A serine at the start of a helix, just after an aspartate, is the landmark of this site. In acyl carrier proteins, a serine in this setting typically bears the phosphopantetheine arm that holds growing acyl chains. Our target was an acyl carrier protein from unclassified Candidatus Omnitrophota. Every structure and binding outcome here was computed, not measured.

Here is the target: MAAIKTENLEKELRSLIAEIIEVEEEKITLDASFVEDLGMDSMMALEILAAIEKKYKLRVPEEHLTKITNLKQVLNTTKEFLGKK

And here is the starting minibinder, 93 residues long: SKEAEKLLREIIAKRKALIDLYKEFLKRKNPSSKDEIKEEQLFFLFDALDNLDRYAAKDPTKIKKYAREAKILQKFYERVAAEIIKSFEEQEQ

The predicted pose of the binder on its target:
Amino acid sequence: MAAIKTENLEKELRSLIAEIIEVEEEKITLDASFVEDLGMDSMMALEILAAIEKKYKLRVPEEHLTKITNLKQVLNTTKEFLGKK
Amino acid sequence: SKEAEKLLREIIAKRKALIDLYKEFLKRKNPSSKDEIKEEQLFFLFDALDNLDRYAAKDPTKIKKYAREAKILQKFYERVAAEIIKSFEEQEQ
């Protein structure tokens, strides 16, 4: 149920991020830098946080904005706040 | 919506205060991991305010679209500013 596979969450986040940054999903590896490798700006980081909160019905404290740096960090942050739900 | 326009204007208006805060931070910062994190947060705020302002100016009809982002940015600004101001007070003892 709520403890469903991390792989599903990773796929969902990759798709969401790819749509916002406007890159192909295959370019979003776990460690690819959103800013340096994929061209993300701060507005896109805000959009990603907002989209995660909406999609998963979460509240993610805003200090995590500076940690929207690659898929691995977003995945870890999202898992953390899903676990507190 | 009227709420979205008000929020956008409020956060954009904080640019002057953010500049003043950053100038004071630069005078007082130490080479520490705490101050490096605060500086990174300040840089994010500057970049986000600039982008939000440009996006809203480029297409004012999309102001409603950015209301959620503006709210997130306002909360982040308040937290970062409060933490930095508190550190100034601790230094002055």

Two binder helices met the target. Helix 2 surrounded that serine, S42, while helix 3 ran from the target's M43 and L46 toward its acidic E53, E62 and E63. Each design was built on the running best, initially this starting sequence.

We begin with Y55F in helix 2. The tyrosine hydrogen-bonded to the target's D41 and rested against M43. Looking at Y55F, the predicted binding verdict was unfavorable, and the tyrosine stayed. No reliable pose emerged, but phenylalanine lacks only the hydroxyl, so the bond to D41 probably mattered.

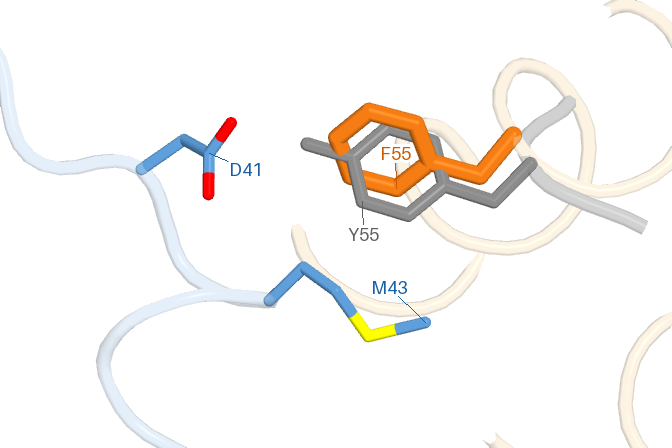
Y55F, with the old side chain in gray, the new one in orange, and target residues D41 and M43 in blue. Only one of the repeated predictions is pictured each time, with dashes for its possible hydrogen bonds; a bond that most other predictions lack is treated as absent in the text.

The next design paired F44N with A48F. The binder's F44 lay against the target's S42, A45, L65 and T66, while the backbone of A48 hydrogen-bonded to S42. This pair versus the running best: far weaker predicted binding. The binder could not be placed with confidence. Losing a broad nonpolar ring, crowding the serine, or both could have been responsible.

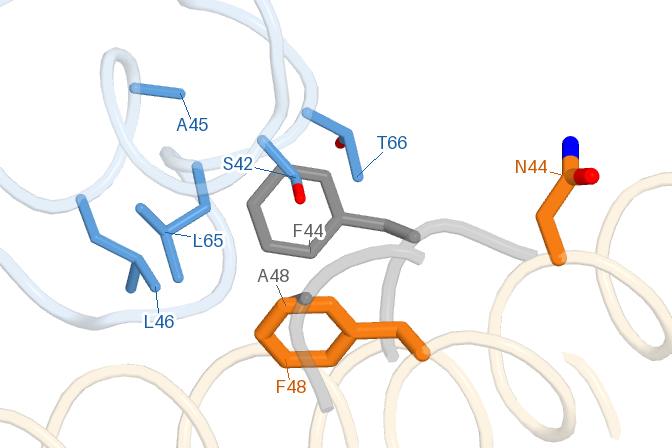
F44N and A48F, laid onto the earlier pose, with target residues S42, A45, L46, L65 and T66.

The same ring and its neighboring alanine then received the replacements F44I and A48G. This variant's predicted affinity sank far below the running best, with no dependable pose. Isoleucine is nonpolar but may not cover what a ring covers, and glycine tends to loosen helices. We cannot separate those effects.

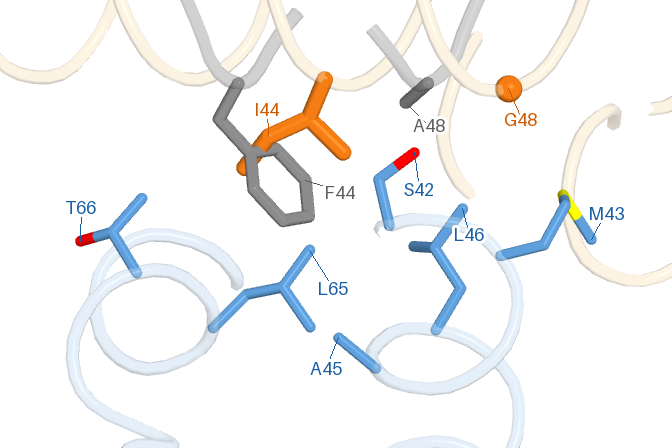
F44I and A48G with target residues S42, M43, A45, L46, L65 and T66.

Over in helix 3, L73V replaced a leucine that only grazed the target's L46. The replacement made the binder bind better in the prediction, and this became the running best. The pose shifted, and valine settled against the target's M43 and L46. The binder's Q41 gained a hydrogen bond to the backbone of target E62, although some contacts elsewhere disappeared, including binder Y66 against M43. The shorter side chain may have let the helices seat more comfortably.

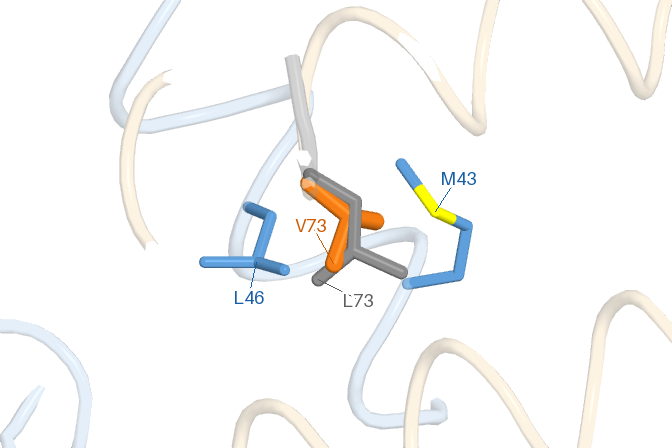
L73V, with the old binder laid onto the new pose, beside target residues M43 and L46.

Next door, I72V shortened an isoleucine that also touched the target's M43 and L46. When I72V was introduced, predicted binding declined sharply. There was no trustworthy pose to inspect, but the extra carbon of isoleucine plausibly filled space against that nonpolar patch.

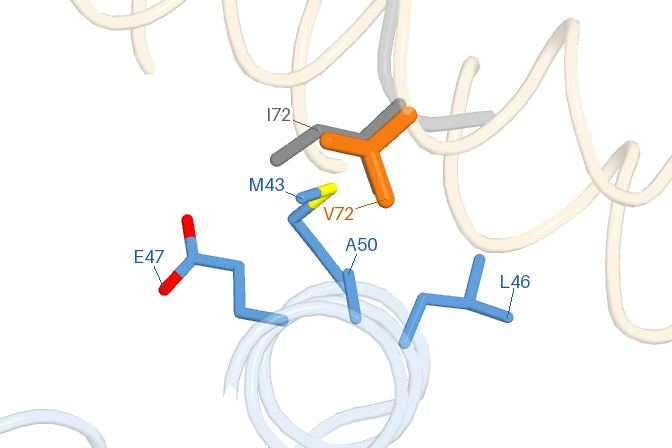
I72V with target residues M43, L46, E47 and A50.

Back in helix 2, D47S replaced an aspartate that sat against the target's S42 and hydrogen-bonded to it. The computed verdict on D47S was strongly unfavorable, and the pose was uncertain. Serine can hydrogen-bond too, but perhaps lacked the reach or the charge to do so well here.

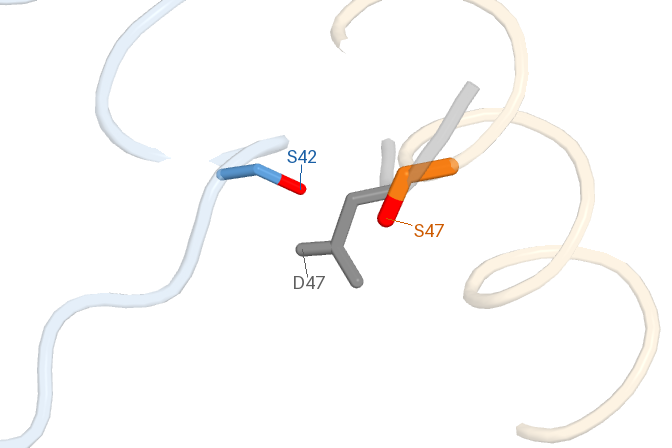
D47S beside the target's S42.

Now consider Q41E. The binder's glutamine touched the target's E62 and E63 and hydrogen-bonded to the E62 backbone. Q41E against the running best: much weaker, as modelled, with no convincing pose. Glutamate cannot donate a hydrogen bond as the amide can, and its charge was probably unwelcome beside the target's glutamates.

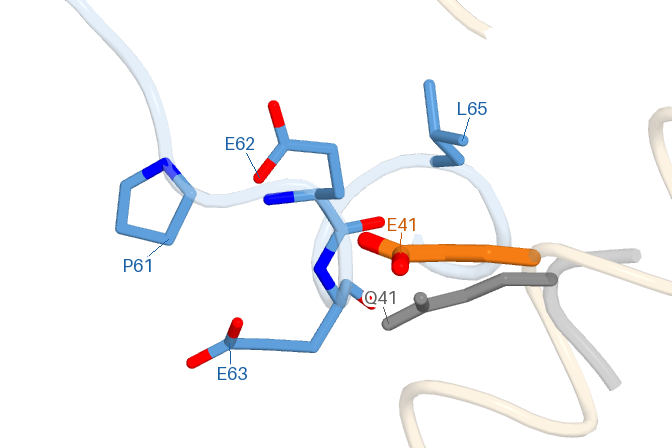
Q41E, laid onto the earlier pose, with target residues P61, E62, E63 and L65.

Another design combined L45I and R79K. The binder's L45 contacted the target's L46. Its R79 formed salt bridges with the target's E53 and E62 and hydrogen-bonded to the V60 backbone, while lying against the similarly charged R59. The variant's expected affinity fell far below the running best, and its placement was unresolved. Lysine may not span the partners that arginine's broad tip can, though the branching of isoleucine could also have hurt.

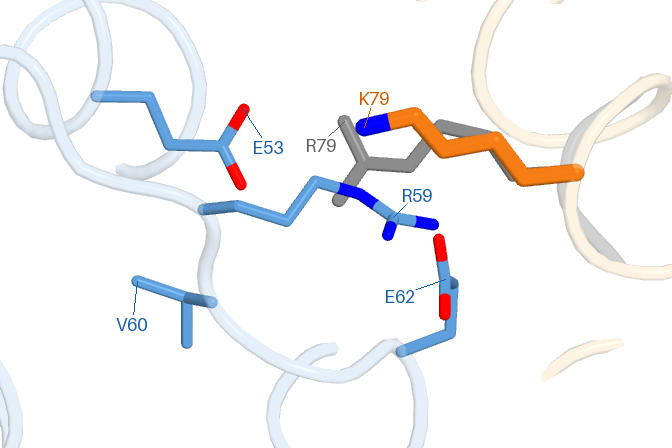
R79K, laid onto the earlier pose, with target residues E53, R59, V60 and E62.

D47Q returned to the aspartate bonded to the target's S42. This replacement made the binder a far worse predicted partner, without a reliable pose. Glutamine is long enough and can hydrogen-bond, so reach alone seemed unlikely to explain this position.

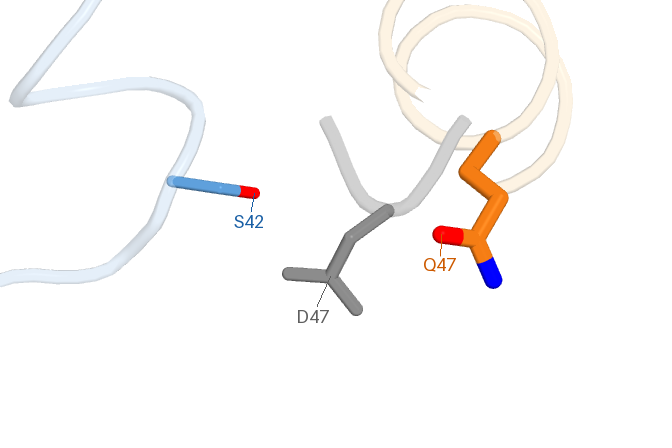
D47Q beside the target's S42.

D47E put a glutamate in place of that same partner of S42. When it was introduced, modelled binding held about steady, and the running best kept its aspartate. Glutamate preserved the hydrogen bond, though not the close packing. Taken together, the three replacements suggested that a negatively charged carboxylate, a good acceptor for the serine's hydroxyl, mattered more than exact length.

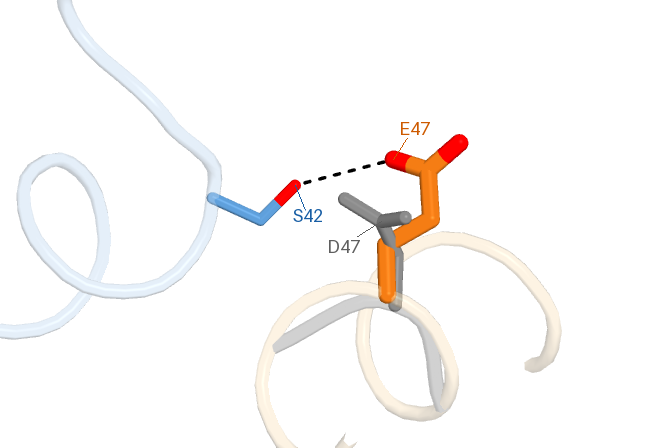
D47E beside the target's S42.

Q41Y revisited the glutamine that reached the backbone of the target's E62. Here the predicted binding verdict was unfavorable. Tyrosine leaned on the target's E62 and L65 but made no backbone hydrogen bond, and the binder's F44 lost touch with A45 and T66, as did its A48 with S42. Both replacements at position 41 pointed toward a preference for a slender, neutral hydrogen-bond donor.

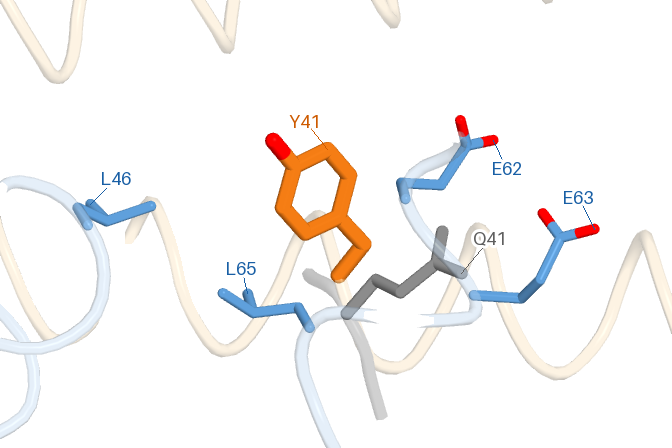
Q41Y with target residues L46, E62, E63 and L65.

N51I replaced a helix 2 asparagine that hydrogen-bonded to the target's S42. N51I versus the running best: far weaker in the prediction. No pose could be trusted, but a branched hydrocarbon cannot make that bond and probably suited the polar surroundings poorly.

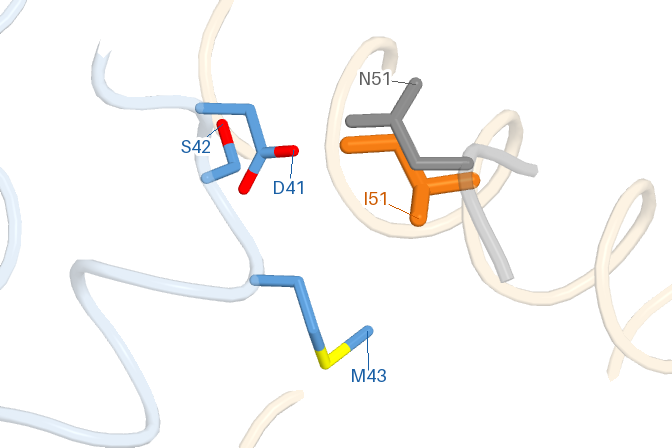
N51I with target residues D41, S42 and M43.

One step along, L52I reshaped a leucine resting on the target's M43. This variant's computed affinity dropped below the running best. Isoleucine still touched M43, but other contacts were lost: binder F44 with target A45, V73 with L46, and R79 with the V60 backbone. Moving the branch nearer the main chain may have nudged the whole interface.

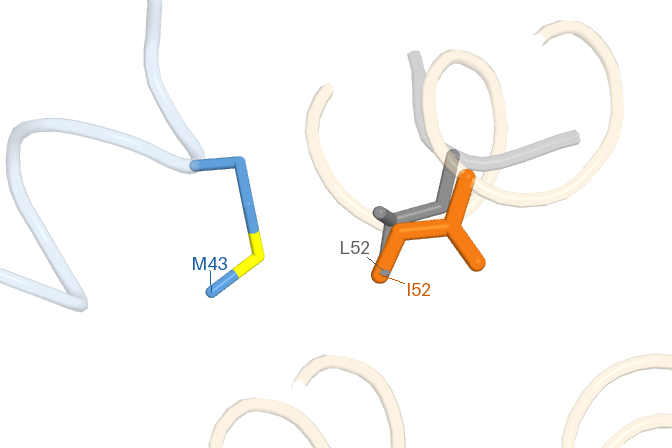
L52I beside the target's M43.

Farther along helix 3, E83N replaced a glutamate lying near the target's E62, also negatively charged. The replacement made the binder bind far better, as predicted, and it joined L73V in the running best. Asparagine hydrogen-bonded to E62, so the likely explanation was a repulsion exchanged for an attraction. Elsewhere, the binder's A48 gained contact with the target's M43, while its L52 left M43 and its V73 left L46.

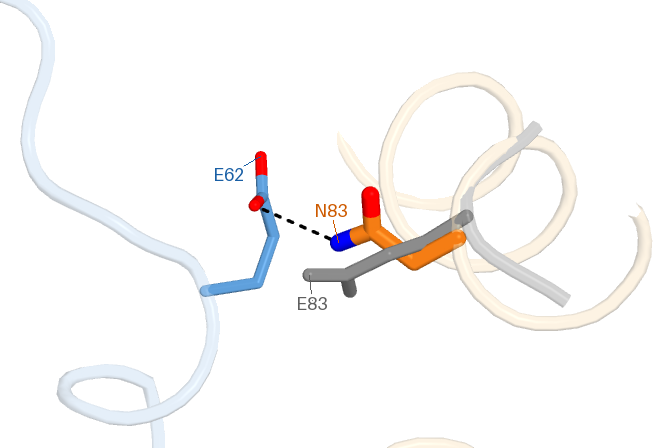
E83N beside the target's E62.

A turn away, R79M replaced the arginine that linked the target's E53, E62 and V60 backbone. When R79M was introduced, predicted binding declined steeply, leaving no credible pose. Methionine offers length without charge or hydrogen-bond donors. This single replacement suggested that arginine's polar network outweighed any repulsion from the target's R59.

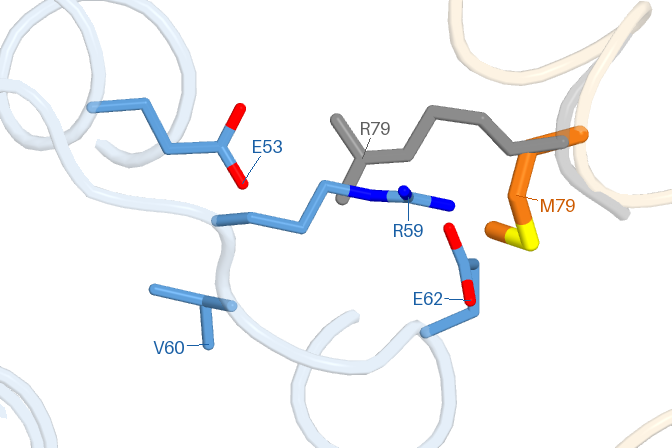
R79M, laid onto the earlier pose, with target residues E53, R59, V60 and E62.

I37E and E69N came together. The binder's I37, in helix 2, only brushed the target's E63, while its E69, in helix 3, lay against M43 and the similarly charged E47. Looking at the pair, the predicted verdict was favorable, and both were kept. E37 remained at the fringe, and N69 kept its contacts with M43 and E47 without the negative charge. Relief of repulsion was a plausible reason, but neither replacement was tested alone.

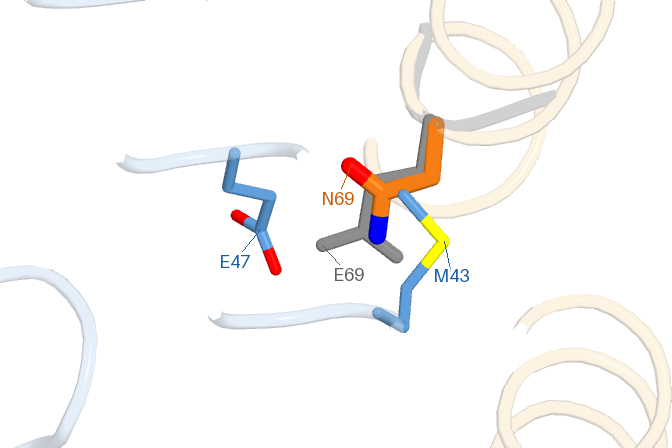
E69N with target residues M43 and E47.

The best design overall therefore carried I37E, E69N, L73V and E83N. Its predicted binding was far better than the start's, and its interface was modelled with confidence.

Here is its sequence: SKEAEKLLREIIAKRKALIDLYKEFLKRKNPSSKDEEKEEQLFFLFDALDNLDRYAAKDPTKIKKYARNAKIVQKFYERVAANIIKSFEEQEQ

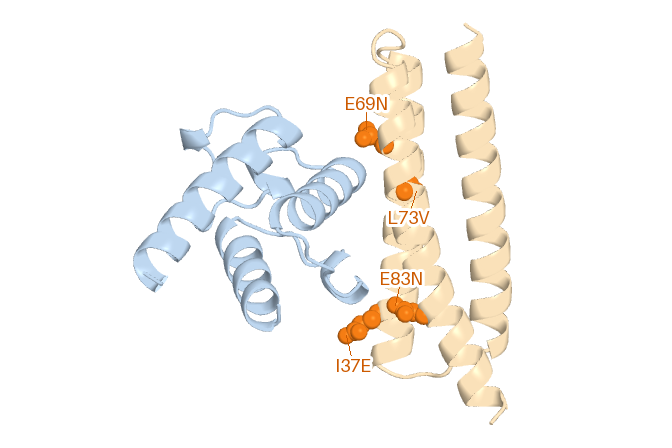
The final complex, with the target in pale blue, the binder in pale orange, and side chains that differ from the start as orange spheres.

So what does this target want? Around its D41 and S42, the predictions favored polar partners: a carboxylate at binder position 47, asparagine at 51, and tyrosine with its hydroxyl at 55. Across the nonpolar surface formed by its M43, L46 and L65, they favored a close fit, with isoleucine at binder position 72, the smaller valine at 73, and leucine over isoleucine at 52. The binder's F44 and small A48 belonged here too, though they were only changed together, as did F76, which was never varied.

Toward the target's acidic E53 and E62, the predictions favored hydrogen-bond donors: arginine at binder position 79, and neutral amides at 41 and 83. They argued against placing acids close to the target's glutamates, at 41, 83 and possibly 69, against stripping polar groups from the residues around the serine, and against assuming that similar nonpolar side chains are interchangeable.